# Nanobody substitutions at the surface of a RelE/ParE family toxin

A histidine on a strand near the N-terminus marks the site studied here, on a type II toxin-antitoxin RelE/ParE family toxin from Haliscomenobacteraceae. An acidic loop and a largely hydrophobic helical surface lie near this strand. The binder is a nanobody (VHH).

Target sequence: MPTRHILITPAAQAGLTQARDYLNERRDGLGDEFINDFLDVVNPLLSFPDLYPPVRGKIRRGIVNRFRYIFTYIVQDDAIVIARVIHGRTNTEYY

Starting nanobody: QVQLQESGGGLVQAGGSLRLSCAASGQTSSIGLMGWFRQAPGKEREFVALILLRSGSTYYADSVQGRFTISRDNAETTVYLQMNSLKPEDTAVYYCAALRRGGIAWGDNYDYWGQGTQVTVSS

Here is the predicted structure of the unmutated complex.
């Protein structure tokens, strides 16, 4: 049985760092809570790679609900590749 | 339970090439991913390249894309880093790292590390 890795791409790492730094400026430790919530949302993908819905082609999208961030990923033979992490909209116009 | 040994470092002129090797020993069947990192004096350790050992898929830092190639020896748990078109800014200690199956490849979150091999690129 093949076991996959979760691979955080350089682009996704940049998005995670930006989100963490932004949230930590709002409140000490908040960015660290976001990182923990992100890990909680992506870890199930090791067992359930198709857990979150597709949005285009092979690209799937998950949500870090408390912080309203989204991430995109693709499923490969031995990796779940997290491609982007971006914050969601803060205004109803974009929901 | 896994030991990593780098070799192939040295002094080379700008524009030149160098090939690093990393041999894994011990409980190597548990390793699913291997990679290279580097650390220049006074800087943080940075990602260079990685390879997924089952599929052979590779990923590179932007700064080395097109110049460096990571590869593997399927018969042994050994990875290589072919470094072409070397620049003085590639000067660093290069570290081999390995991640057990099911791990998260995020930053330098790797289970095993080698001792490092010095690469010096002179102008």
């Amino acid at each position: 049985m093949p076991t996959r890795h979760i691979l955080i791409t350089p682009a996704a790492q940049a998005g995670l760092t930006q989100a963490r730094d932004y949230l930590n400026e709002r409140r000490d430790g908040l960015g660290d809570e976001f990182i923990n919530d992100f890990l909680d949302v992506v870890n199930p993908l090791l067992s359930f790679p198709d857990l979150y819905p597709p949005v285009r082609g092979k690209i799937r999208r998950g949500i870090v609900n408390r912080f309203r961030y989204i991430f995109t990923y693709i499923v490969q033979d031995d990796a779940i590749v997290i491609a982007r992490v971006i914050h969601g909209r803060t205004n109803t116009e974009y929901y | 339970q896994v030991q990593l040994q780098e070799s192939g470092g040295g002094l080379v002129q700008a524009g030149g090439s160098l090939r690093l090797s990393c041999a894994a020993s011990g409980q190597t069947s548990s390793i699913g991913l291997m990679g290279w990192f580097r650390q220049a004096p006074g800087k943080e350790r940075e990602f260079v390249a990685l390879i997924l050992l089952r599929s052979g898929s590779t990923y590179y830092a932007d700064s080395v894309q097109g110049r460096f190639t990571i590869s593997r020896d399927n018969a042994e748990t050994t990875v290589y880093l072919q470094m072409n078109s070397l620049k003085p800014e590639d000067t660093a200690v290069y570290y081999c790292a390995a991640l057990r199956r099911g791990g998260i490849a995020w930053g330098d979150n790797y289970d095993y590390w080698g001792q490092g091999t010095q690469v010096t690129v002179s102008s």

Numbering is sequential along each chain and follows no antibody scheme. In the starting design, the nanobody's CDR3 runs along the target strand from H5 to I8 and places binder W106 against the helices, while CDR2 covers target L7, D77 and D78. Structures and outcomes are computed rather than measured, with each effect read from a comparison of predicted interfaces. Each candidate is built on, and compared with, the baseline, meaning the best design so far.

1. R101K, in CDR3, ranks better than the starting design. The arginine rests against target T3, whereas the lysine only grazes T3 and H5. The positive charge is conserved and no firm contact appears, so the contacts do not explain the gain. K101 is carried forward.

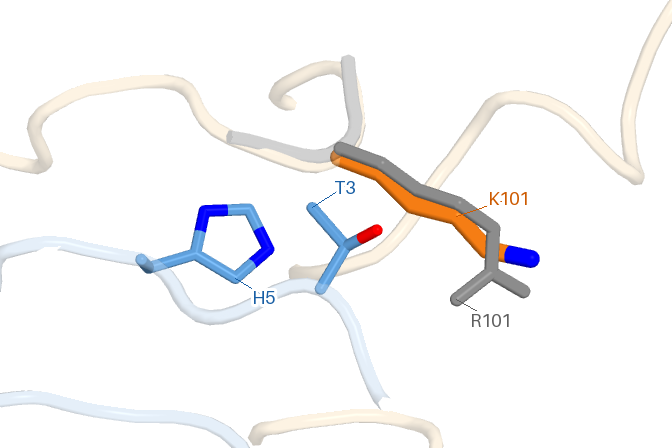
R101K beside target T3 and H5, with the old side chain in gray, the new one in orange and target residues in blue. Dashes in these pictures mark polar contacts in a single prediction; the text follows the consensus of the predictions, so the two can differ.

2. L99N, in CDR3, comes out far behind in the prediction. The leucine lies against the ring of target H5, but with asparagine the nanobody cannot be placed reliably. The side chains are similar in size, which suggests that the leucine's nonpolar surface is what matters. The baseline stands.

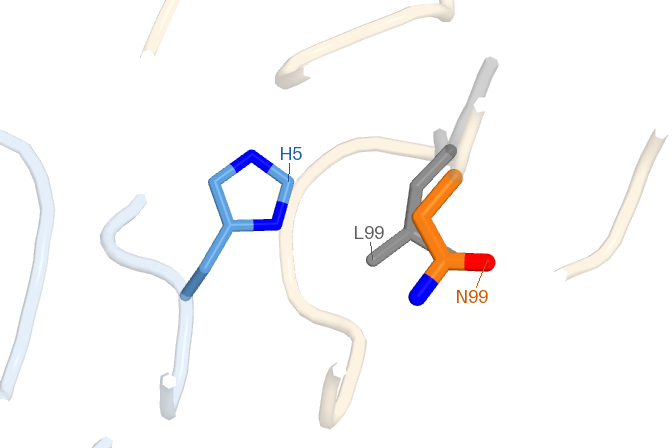
L99N shown with target H5.

3. S55D in CDR2, together with W106R in CDR3, gives a large predicted loss. In the baseline, the serine hydrogen-bonds to target D78, and the tryptophan nestles among target I8, Q13, L16, I35 and L39, with a hydrogen bond to Q13. The candidate has no dependable pose. An acid beside D78 and a charge on a hydrophobic patch are both plausible causes, and neither substitution is kept.

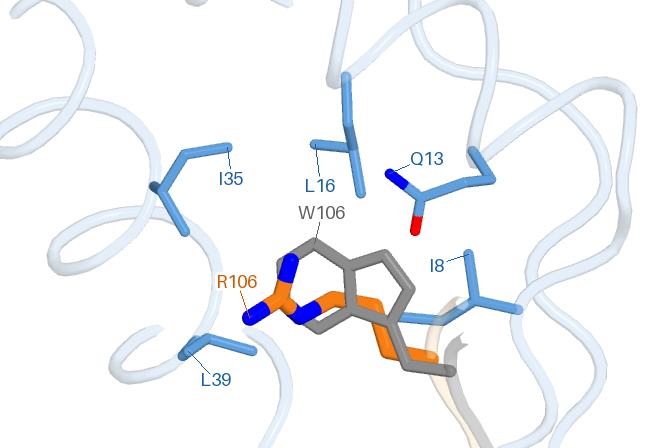
W106R among target I8, Q13, L16, I35 and L39.

4. With Y59M, in CDR2, the nanobody is predicted to bind more tightly. The tyrosine contacts target L7 and V81 and hydrogen-bonds to Q76, while the methionine lies along L7, I8 and T9. Binder L52 now reaches target L7 as binder A105 leaves it. Binder D62 replaces F47 against target P10, and binder R100 takes over from G103 in bonding to target H5. A flexible nonpolar chain may let the nanobody settle better along the strand. M59 joins the baseline.

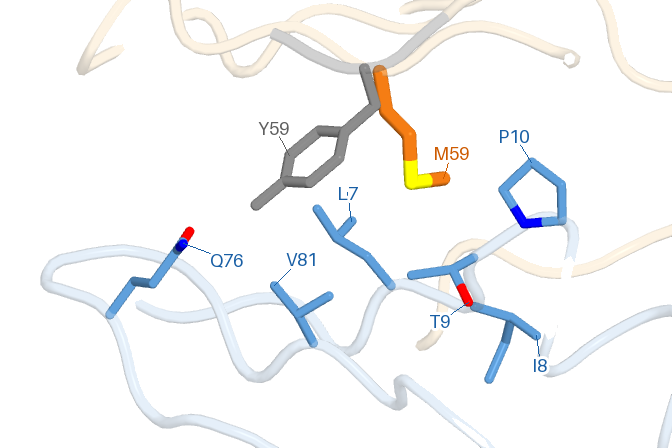
Y59M with target L7, I8, T9, P10, Q76 and V81.

5. S55N, in CDR2, ranks far worse. The serine hydrogen-bonds to target D78 through both backbone and side chain, whereas the asparagine merely touches it. Binder R54 gains a salt bridge to D78, but binder L52 and W106 lose target L7 and F38, respectively. The short hydroxyl seems to fit the carboxylate in a way the longer amide cannot, and S55 stays.

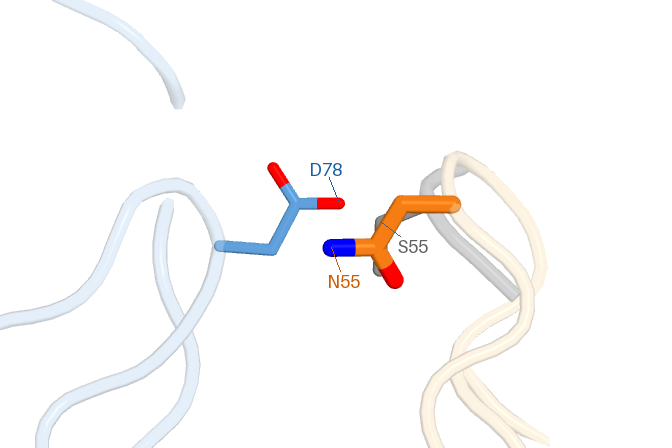
S55N next to target D78.

6. R54L, in CDR2, makes the candidate less likely to bind, by the model. The leucine keeps the contact with target D78 but cannot form the arginine's salt bridge to D77. Binder M59 also slips off target L7 and T9, while binder K101 meets target T3. The acidic loop probably favors a positive partner, and R54 is retained.

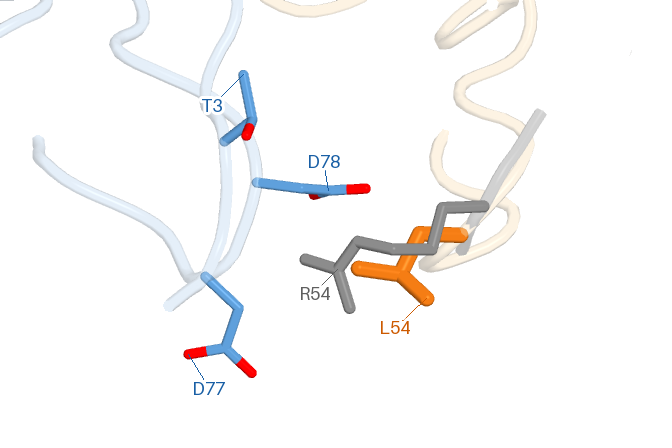
R54L with target T3, D77 and D78.

7. L50K, in CDR2, is a large predicted loss. The leucine sits against target L7, while the lysine only brushes I8. Binder M59 replaces D62 at target P10, and binder W106 loses target F38 and its hydrogen bond to Q13. Putting a charge into a leucine-to-leucine contact is the likely cost. The baseline is unchanged.

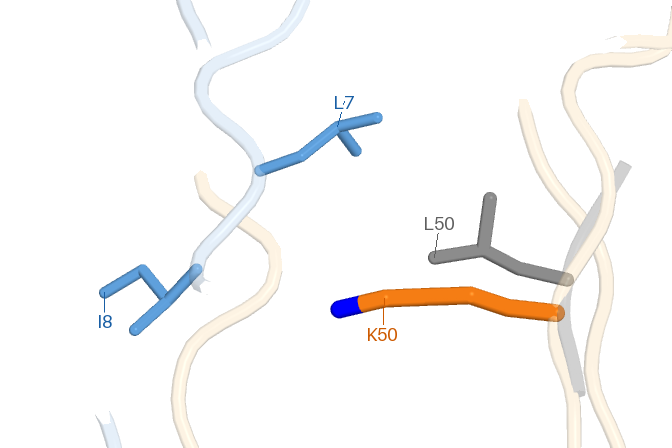
L50K beside target L7 and I8.

8. G103Y, in CDR3, comes out behind in the prediction. The glycine's backbone hydrogen bond with target I6 gives way to one with H5. Binder R100 loses its own bond to H5, and binder W106 parts from target Q13. A bulky residue may shift how the loop pairs with the strand, and the substitution is dropped.

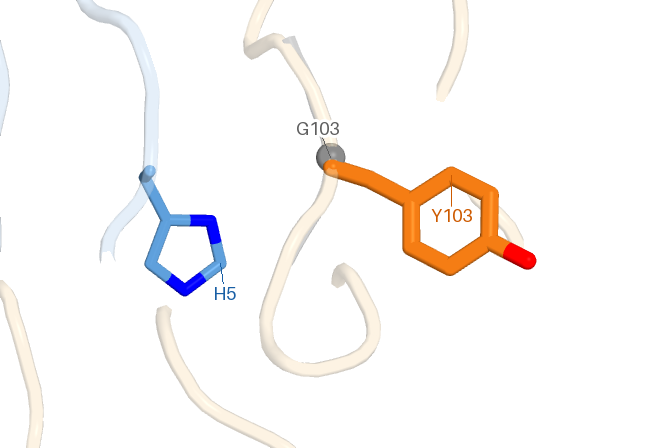
G103Y shown with target H5.

9. M59R, in CDR2, ranks worse. The arginine keeps target L7 and hydrogen-bonds to Q76, as the original tyrosine does, but gives up I8 and T9. Several neighboring contacts return to their starting pattern, and binder L50 loses target L7. Both residues that reach Q76 trail methionine, which suggests that nonpolar contact along the strand is worth more than that bond. M59 remains.

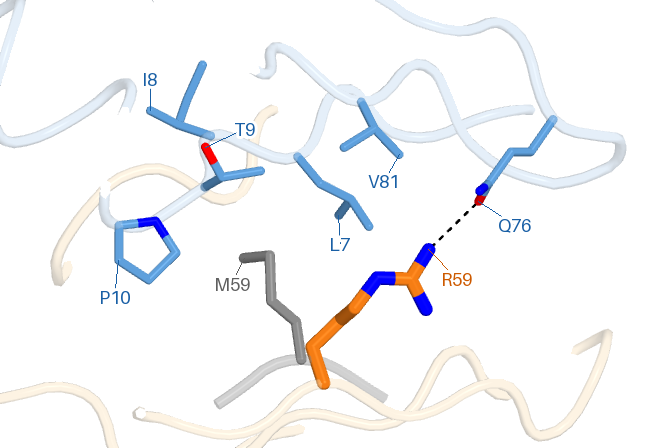
M59R with target L7, I8, T9, P10, Q76 and V81.

10. L52N, in CDR2, leaves the nanobody far less likely to bind, by the model. The leucine spans target H5, L7 and D78, linking the strand to the acidic loop. With asparagine, no trustworthy arrangement of the complex emerges. As at binder position 99, a polar amide appears to be a poor stand-in for leucine near H5. The baseline keeps L52.

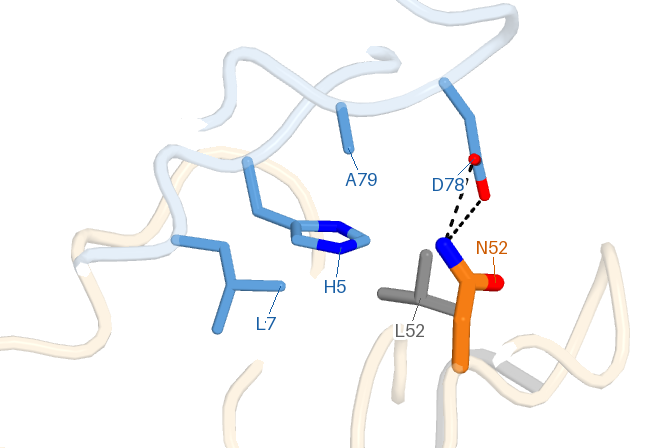
L52N among target H5, L7, D78 and A79.

11. G103S and W106R, both in CDR3, together rank far worse. The serine preserves the backbone bond with target I6 and adds one to H5. The arginine still touches target I8 and L39 but loses Q13, L16, I35 and F38, and binder D62 leaves target P10. Poorer coverage of the hydrophobic patch is a plausible cause, although neither substitution is tested alone. Both are discarded.

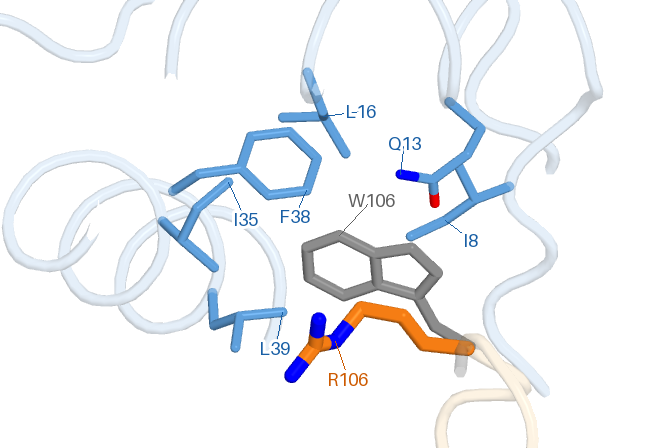
W106R with target I8, Q13, L16, I35, F38 and L39.

12. With L99E, in CDR3, the nanobody is predicted to bind much more weakly. Replacing the leucine that lies against target H5 again leaves the pose uncertain. Glutamate can in principle pair with histidine, yet both the acid and the amide fare badly here, pointing to a need for nonpolar contact. L99 is retained.

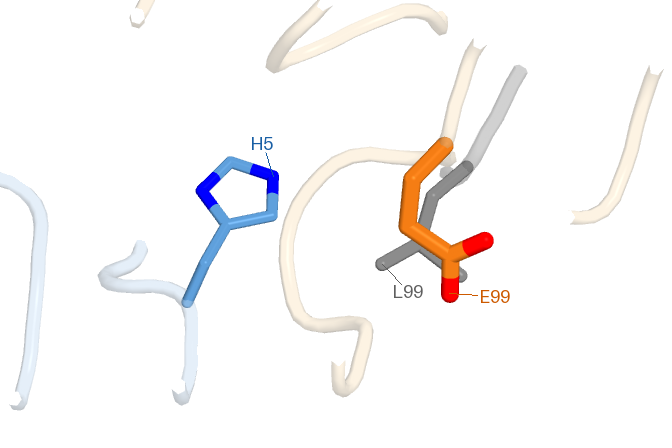
L99E next to target H5.

13. A105W, in CDR3, falls far behind in the prediction. The tryptophan keeps the alanine's backbone bond with target I6, adds one with I8 and presses against L7 and I8. Binder I104 also reaches I8. However, binder L50, M59 and D62 lose target L7, I8 and P10, respectively. The large ring may win its local contacts by displacing the adjoining face of the nanobody. A105 stays.

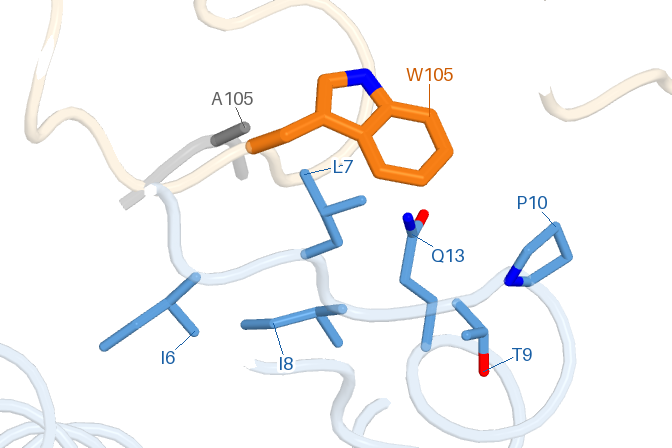
A105W with target I6, L7, I8, T9, P10 and Q13.

14. R100G with G103S, both in CDR3, gives a predicted loss. Position 100 trades its backbone hydrogen bond to target H5 for a glancing contact, while the serine's backbone bonds to H5 as well as I6. Binder W106 loses target Q13, and binder D62 loses target P10. Moving a glycine within the loop could alter its shape, but the two effects cannot be separated. Neither substitution is carried forward.

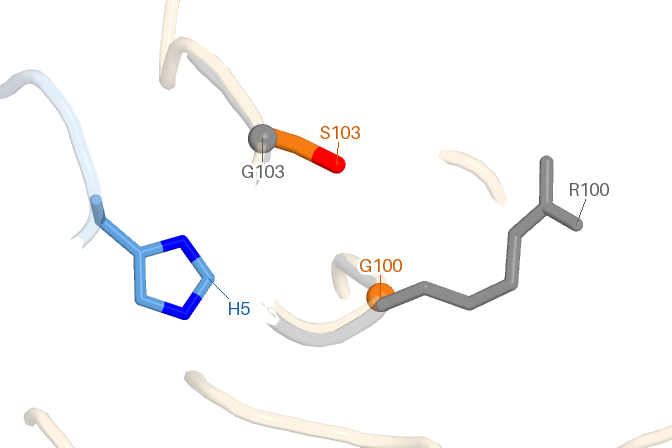
G103S and R100G shown with target H5.

15. L50M and R54D, both in CDR2, rank far worse as a pair. The methionine maintains contact with target L7, whereas the aspartate loses the salt bridge to D77 and finds no lasting partner. Binder S55 loses its backbone bond to target D78, and binder M59 and D62 lose target I8 and P10. Repulsion from the acidic loop would fit the R54L result, though the methionine may contribute. The baseline stands.

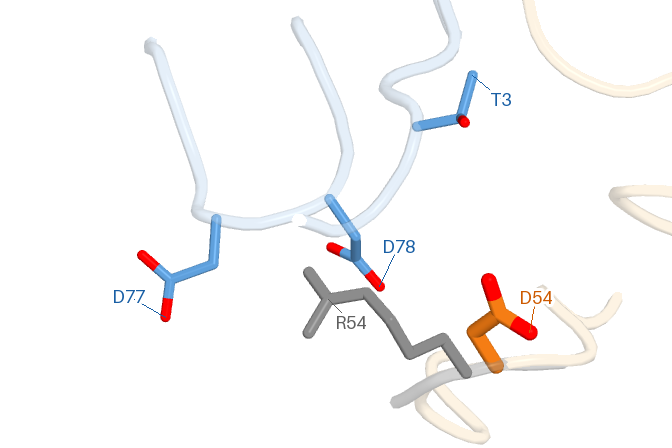
R54D with target T3, D77 and D78.

16. G103D, in CDR3, makes binding far less likely, by the model. The aspartate retains the backbone bond with target I6 and adds one to H5, so its own contacts do not explain the loss. Elsewhere, binder R54 loses its salt bridge to target D77, R100 its bond to target H5, and D62 its contact with target P10. Every candidate replacing G103 has ranked lower, suggesting that the loop benefits from glycine's small size or flexibility. G103 is kept.

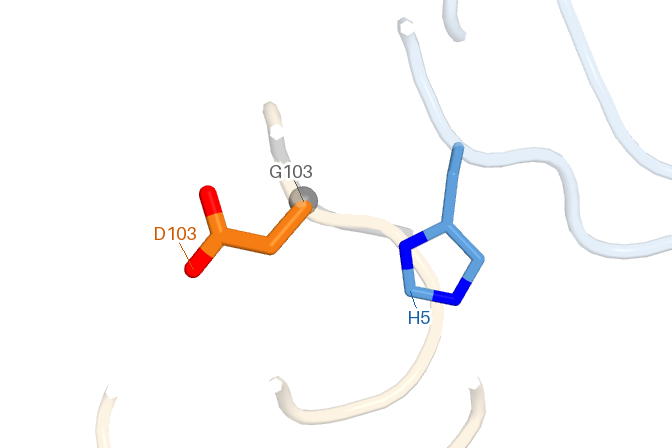
G103D beside target H5.

17. W106F with G107E, both in CDR3, comes out ahead in the prediction. The phenylalanine covers less than the tryptophan but stays on target I35 and L39. Where the glycine has no stable contact, the glutamate takes over hydrogen bonding to target Q13 and forms a salt bridge with R20. Binder I104 gains target N43, and binder M59 loses target T9. The pair seems to divide the hydrophobic and polar roles, though neither can be credited alone. Both enter the baseline.

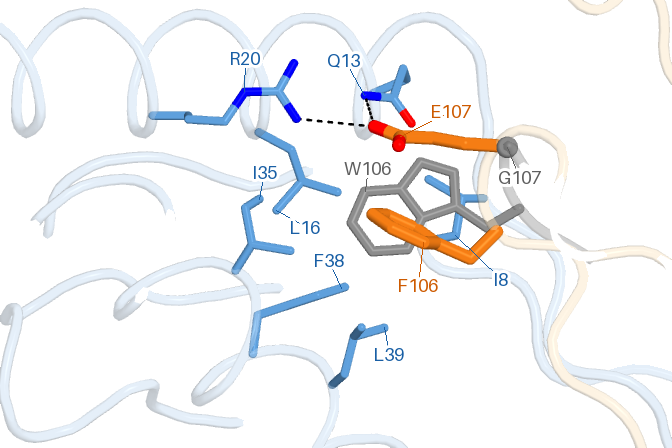
W106F and G107E with target I8, Q13, L16, R20, I35, F38 and L39.

18. I104D, in CDR3, produces a large predicted loss. The isoleucine rests against target I6 and N43, and the aspartate candidate cannot be positioned with confidence. A carboxylate is probably ill suited to this mostly nonpolar spot between strand and helix. I104 remains.

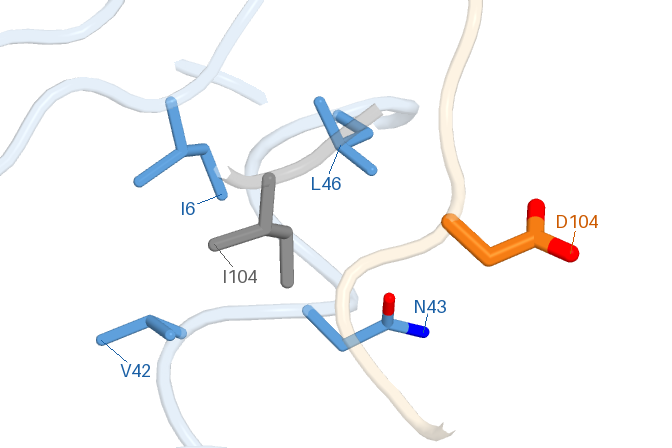
I104D, laid onto the earlier design's pose, with target I6, V42, N43 and L46.

The best design overall is candidate 17, which carries Y59M, R101K, W106F and G107E. It ranks far better than the starting nanobody, and its interface is predicted with confidence.

Final nanobody: QVQLQESGGGLVQAGGSLRLSCAASGQTSSIGLMGWFRQAPGKEREFVALILLRSGSTMYADSVQGRFTISRDNAETTVYLQMNSLKPEDTAVYYCAALRKGGIAFEDNYDYWGQGTQVTVSS

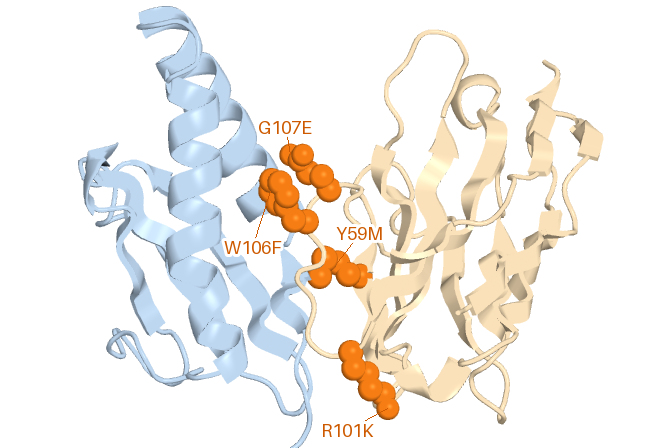
The final complex, with the target in pale blue, the binder in pale orange and the side chains that differ from the start as orange spheres.

The predictions favor a binder whose CDR3 backbone pairs with the target strand at I6, using small residues at 103 and 105. Around that strand they favor nonpolar side chains: binder L99 and L52 on target H5, binder L50 and M59 on target L7, and binder I104 on target I6. Lysine is preferred to arginine at 101, for no evident structural reason.

At the acidic loop, the predictions favor a positive residue at binder 54 for target D77 and a serine at 55 for target D78. At the helices, they favor an aromatic ring at binder 106 on target I35 and L39, combined with a glutamate at 107 reaching target Q13 and R20. The changes to avoid, by the model, are polar or charged residues at binder 50, 52, 99 and 104, bulk at 103 or 105, and an acid at 103. Acids facing the acidic loop and arginine at 106 also look unfavorable, although they appear only in paired substitutions.